# Side chains at the interface of a phosphoglycolate phosphatase minibinder

A proline set within a helix is the landmark of this site on phosphoglycolate phosphatase from Oscillospiraceae. Its ring offers a small nonpolar surface in a region that also carries many charged side chains. The binder is a helical miniprotein of 76 residues.

Target sequence: MQKDGILFDLDGTLWDAAARVVESWNLTLRHFPEVGPITEAQMKGVMGKTLPKIGEALFTGVPVARAHEIVARCCDEENAYLERTGGTLYPGLEETLATLSARWPLYVVSNCQEGYIEAFYAAHGLGHYFAGSENAGHTGLPKWDNISLVARREGLSRVLYVGDTEMDCDAAHRAGVPFIHARYGFGRAPEADYTIDALAELPALVARIWA

Starting binder sequence: MSIFAKRTDEEVEALIEEAMKNPELRELLEMAREAAKDPGKRGELEIILQALAEVGDKLGIYEDAYAIVIYIMRKA

Computed backbone of the complex, before any changes:
């Protein structure tokens, strides 16, 4: 029996949480005077990277161990913050999820910490559209192995990964999965197998890919 | 050996001893050991272990590094 699933990145693909994440992190960073506040531009430049890489990129003036501690504190506090504030959903998201989930199971796979995906679900009431999720904080795995893990765990015959950056594309390809680039997100992906300019394009595109 | 293959605790402990010979991996393992002593540092431990896996990938020993990550996460 063939089971096909669509896996999504979160930030830059389903929602833009950068402004709210910056607000949350800057509240936390008041407790760490050795680093300055961050800007939305800085955050968008690193969103989607693994947490150690984000810390190393943003907190260059402190030892690596301190950067890891600061990122961990920021991540702990941002889950509750985002659960309360939400992010900015990309246009047409819920309608697209409803259309897709009627035909194919949907999943979230992200480089985020534990609890971040759940905050997205809780803030916007969207969790019921998804059959499952995975994240780097839970598994310790890079994105390409989390894509493979979900595909294996769920028994998926065909998989598509939808994301917004070159890193997402590279991860999908390392997992042997075609990549759909959400061009409206944070980054470029010149090696993408397919592109969309809006979430609403996704149902027709997936139907064509899997015809 | 895939990252999904099961390994015994003894096999992983041997991998840790070998990894300790590399200075970059040793530093991360020592940081992970210290963070693992404190349940309040679980988030920090997770970040350190992601960094360990990334160094392992760079060194061409990703499957070994991941086996170590799972072992430490399970015991913490």
């Amino acid at each position: 029996m063939q089971k096909d699933g669509i896996l999504f990145d979160l930030d830059g693909t389903l929602w833009d949480a950068a402004a709210r994440v910056v607000e949350s992190w800057n509240l936390t960073l008041r407790h760490f005077p050795e680093v300055g506040p961050i800007t939305e531009a800085q955050m968008k430049g690193v969103m989607g990277k693994t947490l150690p890489k984000i810390g190393e990129a943003l907190f260059t003036g402190v030892p690596v161990a301190r950067a890891h501690e600061i990122v961990a504190r920021c991540c702990d506090e941002e889950n509750a913050y985002l659960e309360r504030t939400g992010g900015t959903l990309y246009p047409g998201l819920e309608e697209t999820l409803a259309t897709l989930s009627a035909r194919w199971p949907l999943y979230v796979v992200s480089n985020c910490q534990e609890g971040y995906i759940e905050a997205f679900y809780a803030a916007h009431g969207l969790g019921h559209y998804f059959a499952g999720s995975e994240n780097a904080g839970h598994t310790g795995l890079p994105k390409w192995d989390n894509i493979s893990l979900v595909a294996r765990r769920e028994g998926l015959s065909r998989v598509l990964y939808v994301g917004d950056t070159e890193m997402d594309c590279d991860a999908a390809h390392r997992a042997g999965v075609p990549f759909i680039h959400a061009r409206y997100g944070f980054g470029r992906a010149p090696e993408a197998d397919y592109t969309i300019d809006a979430l609403a394009e996704l149902p027709a595109l997936v139907a064509r890919i899997w015809a | 050996m895939s990252i999904f293959a099961k390994r015994t605790d003894e096999e992983v402990e041997a991998l840790i001893e070998e990894a300790m010979k590399n200075p970059e991996l040793r530093e991360l393992l020592e940081m992970a050991r210290e963070a693992a002593k404190d349940p309040g540092k679980r988030g920090e431990l997770e970040i350190i272990l992601q960094a360990l896996a990334e160094v392992g990938d760079k060194l061409g020993i990703y499957e070994d590094a991941y086996a170590i990550v799972i072992y430490i996460m399970r015991k913490a």

That proline is the target's P52. The binder's third helix lies across it and reaches the target helix bearing H68, E69 and A72, while its fourth helix meets the target's stretch from G140 to D145. All structures and binding changes described here are computational predictions, not experimental observations. Each variant is compared with its parent, the best design up to that point.

## E44→L

Replacing E44 in the binder's third helix with leucine is predicted to be highly advantageous. The glutamate sits against the target's E69, bringing negative charges close together. Leucine keeps that contact without the charge and also rests against target H68 and A72. Relief from repulsion and better nonpolar packing probably both contribute, and this variant becomes the parent.

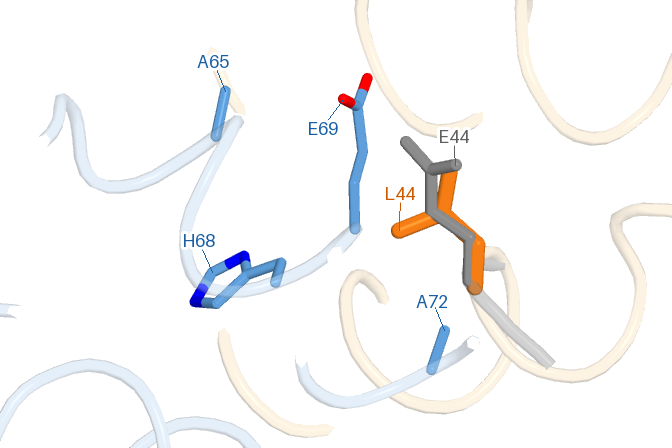
E44→L, with the old side chain in gray, the new one in orange and target residues A65, H68, E69 and A72 in blue. Dashes in these pictures mark polar contacts in a single prediction; the discussion ignores those that don't recur across predictions.

## L44→Y

With tyrosine at the same position, the design is predicted to bind more weakly. Tyrosine meets the same target residues as leucine, H68, E69 and A72, so the contacts alone do not explain the loss. Its broad, rigid ring may simply fit this helical surface less well. Leucine stays.

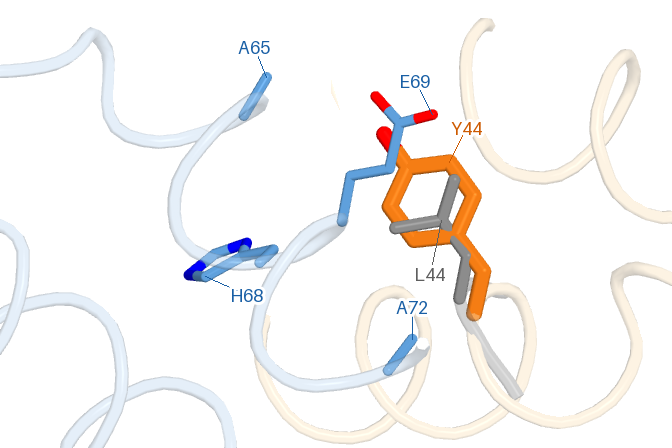
L44→Y beside target residues A65, H68, E69 and A72.

## I47→N

Asparagine in place of I47, a turn further along the binder's third helix, is predicted to be severely damaging. Isoleucine nestles among the target's L51, P52, H68, V71 and A72, a largely hydrophobic pocket. The variant cannot be placed reliably on the target, so its contacts are unknown. A likely cause is the cost of stripping water from an amide without supplying hydrogen-bond partners. The parent keeps I47.

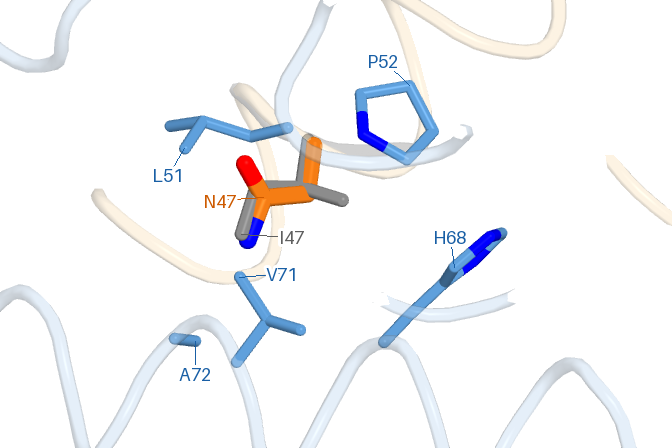
I47→N, laid onto the parent's pose, with target residues L51, P52, H68, V71 and A72.

## G43→E

Glutamate at position 43 of the third helix gives a variant predicted to bind far more weakly, and it is set aside. The parent's glycine only grazes target A72, and no dependable arrangement of the complex emerges with glutamate. A long acidic side chain would plausibly be crowded here and repelled by the target's nearby D76.

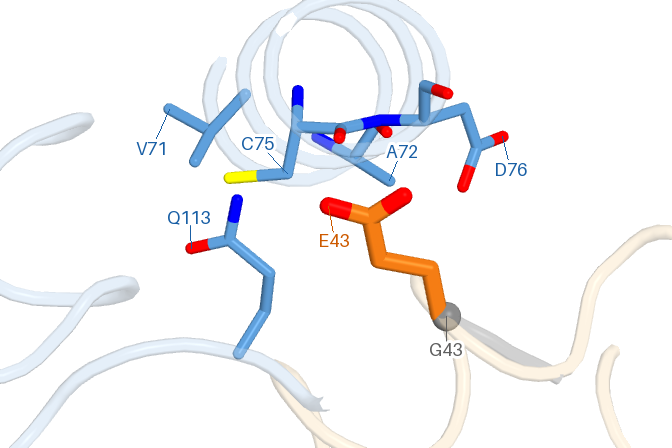
G43→E, superimposed on the parent's pose, with target residues V71, A72, C75, D76 and Q113.

## A53→R

Changing the binder's A53, also in the third helix, to arginine is predicted to be very harmful. Alanine has no lasting contact with the target. Arginine reaches target G140 and hydrogen-bonds to its backbone, but the binder's V69 loses its own contact with that glycine. The larger side chain may disturb the fit against this loop by more than a hydrogen bond can repay. Alanine is retained.

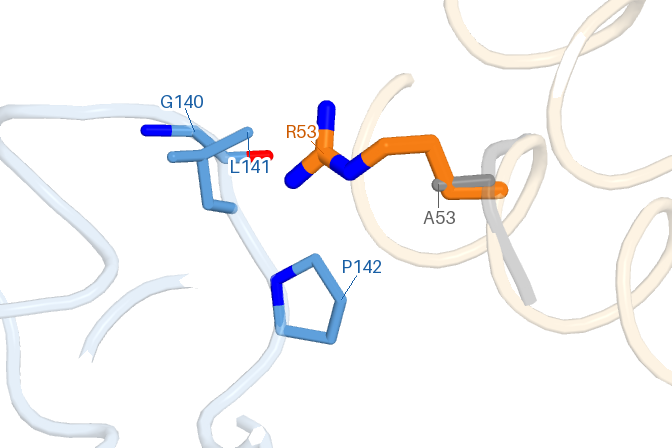
A53→R near target residues G140, L141 and P142.

## E54→W

The variant with tryptophan for E54 in the third helix is predicted to bind much more weakly. Glutamate hydrogen-bonds to target T50 and lies against both T50 and K53, whereas tryptophan keeps only the K53 contact. A bulky ring that gives up a polar interaction and supplies no substitute seems ill suited to this spot, and E54 remains.

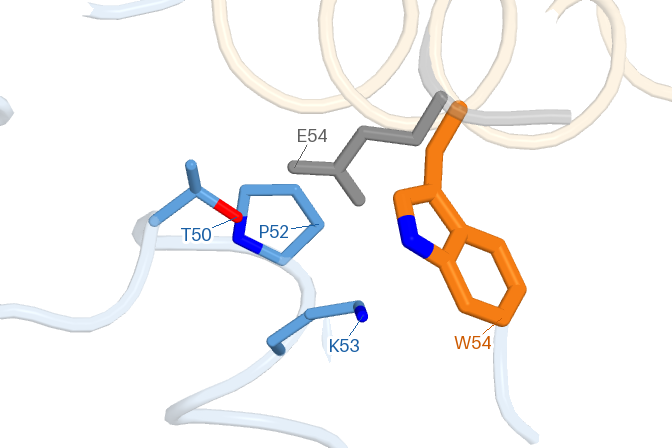
E54→W with target residues T50, P52 and K53.

## I47→Q

Glutamine at binder position 47 is predicted to be strongly damaging. Isoleucine's fit among target L51, P52, H68, V71 and A72 gives way to a complex too uncertain to interpret. Glutamine is longer than asparagine yet fares as poorly, which suggests that the trouble lies in polarity more than reach. The parent is unchanged.

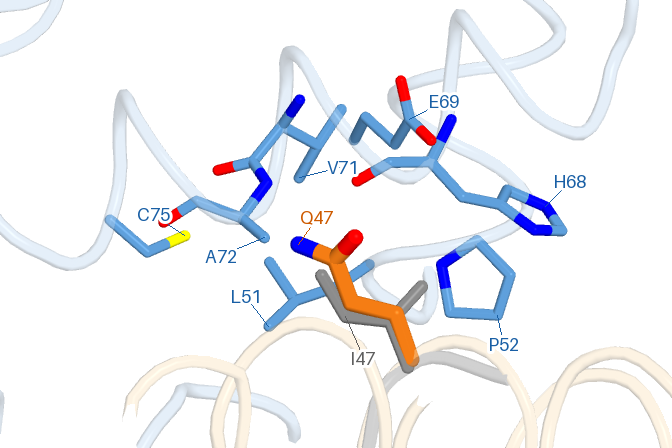
I47→Q, laid onto the parent's pose, with target residues L51, P52, H68, E69, V71, A72 and C75.

## I48→Q

At the binder's neighboring I48, glutamine is predicted to be harmless, leaving binding about the same. Both side chains merely brush target H68, although the binder's Q50 gains a contact with target T50. Position 48 presumably lies far enough outside the pocket to accept an amide. With no clear gain, the replacement is not carried forward.

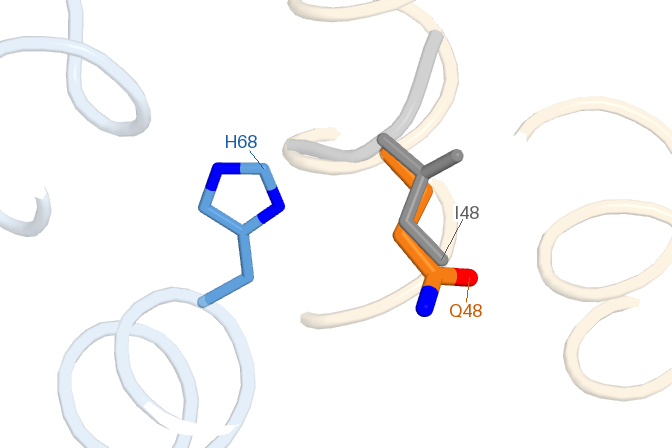
I48→Q next to target residue H68.

## G43→T

Threonine in place of the binder's G43 is predicted to be helpful. Where glycine hardly reaches target A72, threonine rests against it and hydrogen-bonds to target D76. Elsewhere, binder F4 gains contact with target R152, and binder Y62 forms a hydrogen bond to target W144. A short hydroxyl side chain appears to complement the aspartate that glutamate would repel. This variant is the new parent.

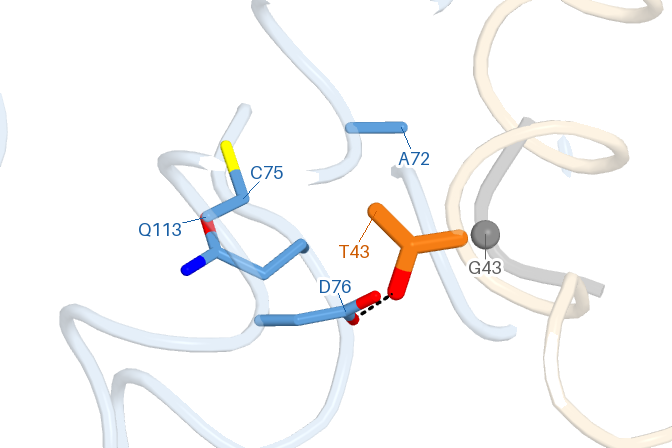
G43→T with target residues A72, C75, D76 and Q113.

## I47→V

Shortening the binder's I47 to valine is predicted to be tolerated, with little change in binding. Valine still touches target L51, P52, H68, V71 and A72. Further off, binder M73 picks up target G140, while binder F4 loses target R152. The pocket seems content with a slightly smaller branched hydrocarbon, but isoleucine stays in the parent.

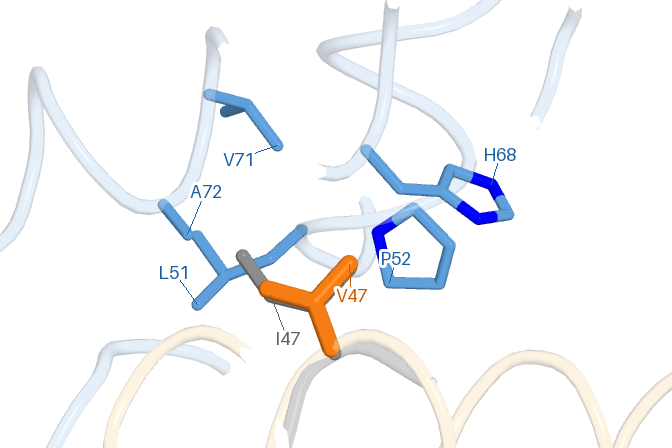
I47→V among target residues L51, P52, H68, V71 and A72.

## Y62→K

With lysine replacing Y62 in its fourth helix, the binder is predicted to bind about as tightly as before. Tyrosine hydrogen-bonds to target W144 and D145, while lysine only skims them, and binder Q50 gains a contact with target G140. Those hydrogen bonds may be worth little overall, as often happens where water competes for the same partners. Tyrosine is kept.

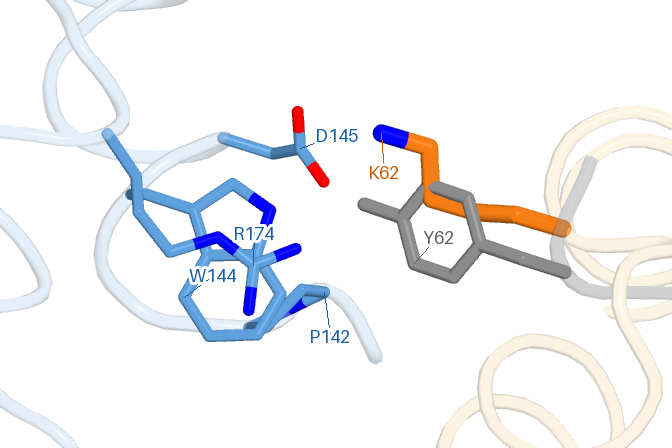
Y62→K with target residues P142, W144, D145 and R174.

## R42→L

Leucine for R42, in the binder's third helix, is predicted to be very harmful. In the parent, arginine forms a salt bridge with target E114, and without it the binder finds no trustworthy placement. The binder's E46 also lies near E114, so the positive charge may help to offset repulsion between the acids. R42 stays.

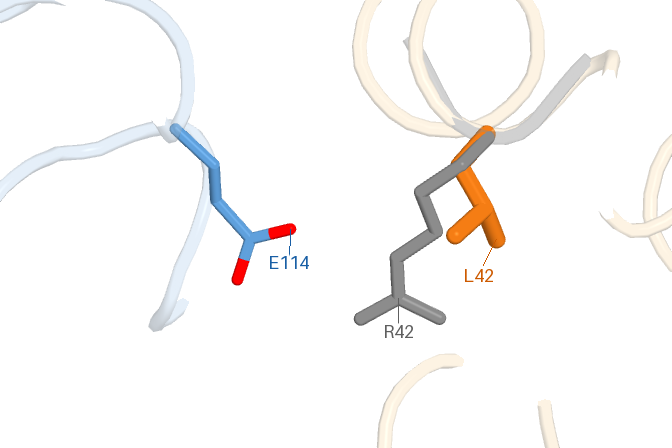
R42→L, overlaid on the parent's pose, with target residue E114.

## F4→Y

Tyrosine at F4, in the loop near the binder's N terminus, is predicted to be essentially neutral. Phenylalanine leans on target L149 and R152. Tyrosine keeps L149, trades R152 for L141 and hydrogen-bonds to the backbone of target D145. The gains and losses appear to cancel, and the replacement is not adopted.

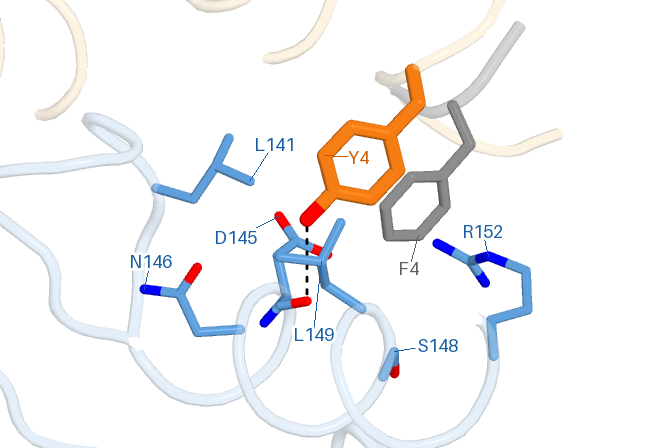
F4→Y with target residues L141, D145, N146, S148, L149 and R152.

## M31→R

When M31 in the second helix becomes arginine, the design is predicted to bind more tightly. Methionine lies against target A65, and arginine preserves that contact while adding a hydrogen bond to target H68. Its hydrocarbon stem probably stands in for methionine, leaving its polar tip to reach a new partner. R31 joins the parent.

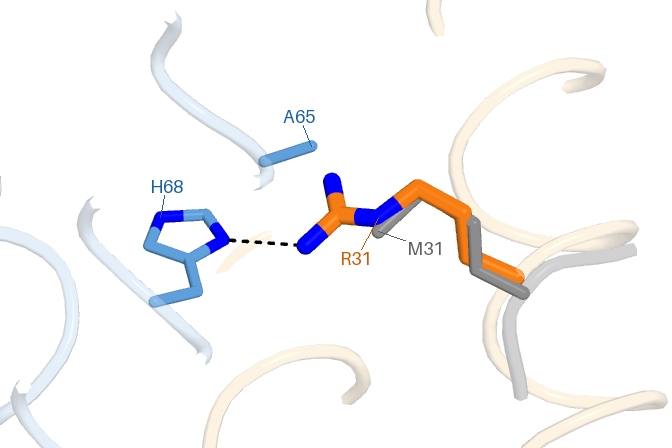
M31→R beside target residues A65 and H68.

## I47→Y

A tyrosine at binder position 47 is predicted to be highly damaging. It retains isoleucine's contacts with target L51, P52, V71 and A72, but exchanges H68 for C75. Binder T43 gains packing against target D76, while binder E46 and A51 lose their contacts with target E114 and P52, respectively. The ring is probably too large for the pocket and shifts the helix. Isoleucine remains.

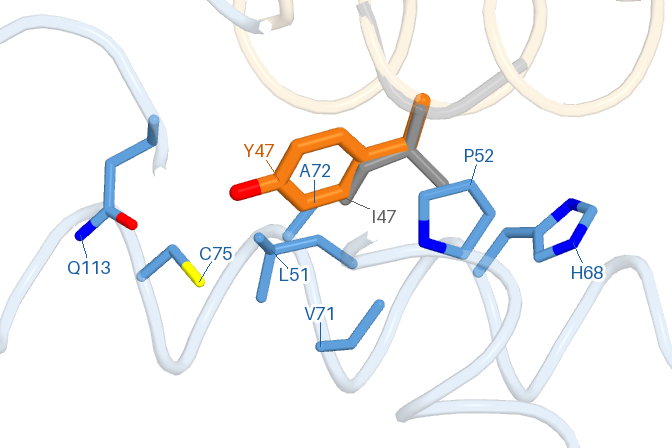
I47→Y with target residues L51, P52, H68, V71, A72, C75 and Q113.

## E54→R

Reversing the charge at binder position 54 with arginine is predicted to be harmless, though no improvement. Arginine loses glutamate's hydrogen bond to target T50, stays against K53 and forms a salt bridge with target E56. Tryptophan loses the same hydrogen bond, so the difference may be that flexible arginine finds another polar partner. The parent keeps glutamate.

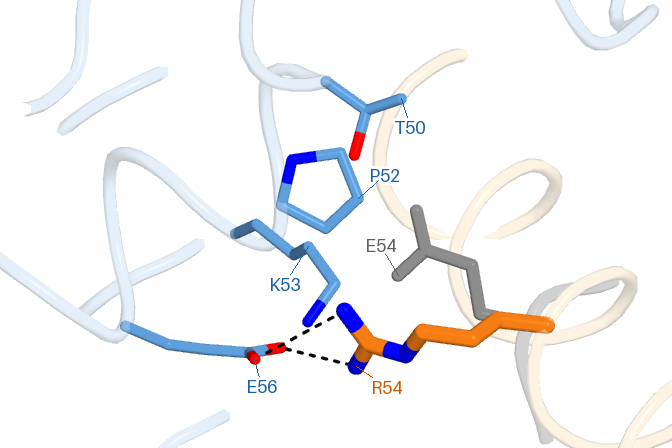
E54→R with target residues T50, P52, K53 and E56.

## Y66→R

Arginine in place of Y66, in the binder's fourth helix, is predicted to be advantageous. Tyrosine rests on target L141 and P142. Arginine keeps L141, gives up P142 and forms a salt bridge with target D145, while binder V69 also gains contact with L141. These gains apparently outweigh the closeness of the target's positively charged R152, and the replacement is carried forward.

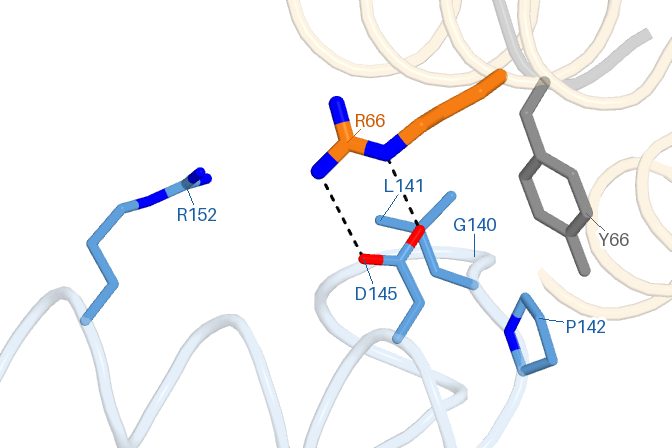
Y66→R with target residues G140, L141, P142, D145 and R152.

## T43→S

Serine for the binder's T43 is predicted to be tolerated, with binding much like the parent's. Both residues touch target A72 and hydrogen-bond to target D76. This suggests that the hydroxyl on a short side chain matters more than threonine's extra methyl group. Threonine is retained.

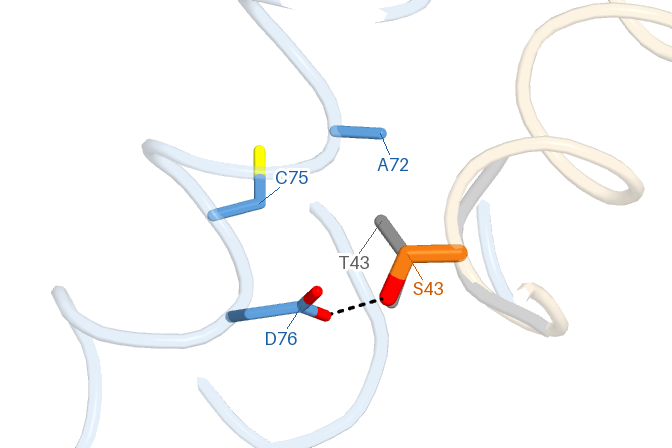
T43→S with target residues A72, C75 and D76.

## M31→R/G43→T/E44→L/Y66→R

The best design of the series combines these four replacements. It is predicted to bind far more tightly than the starting design, and its interface is modelled with confidence.

Final binder sequence: MSIFAKRTDEEVEALIEEAMKNPELRELLERAREAAKDPGKRTLLEIILQALAEVGDKLGIYEDARAIVIYIMRKA

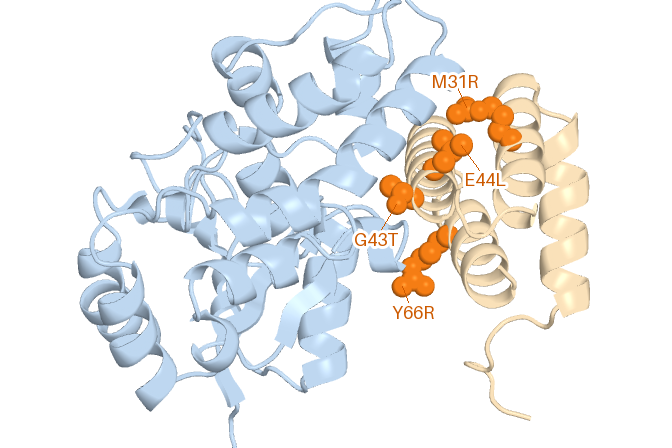
The whole final complex, with the target in pale blue, the binder in pale orange and the side chains that differ from the start as orange spheres.

## What this target wants from a binder

The predictions favor an interface centered on the binder's third helix. Position 47 needs a branched hydrophobic residue, isoleucine or valine, for the pocket beside target P52. At position 44, next to target E69, leucine does better than either glutamate or tyrosine. Position 43 is best served by threonine or serine, whose hydroxyl reaches target D76, and arginine is worth keeping at 42, near target E114.

Around this core, the predictions reward arginine at binder positions 31 and 66, where it combines packing with a polar link to target H68 and D145, respectively. Binder position 54 accepts glutamate or arginine, each with a polar partner of its own. Positions 4, 48 and 62 appear more forgiving, although each has been tested with only one replacement.

The choices to avoid, according to the predictions, are amides or a large ring at 47, glutamate at 43 or 44, leucine at 42, arginine at 53 and tryptophan at 54. An added hydrogen bond seems most useful when the side chain that makes it also fits the space available.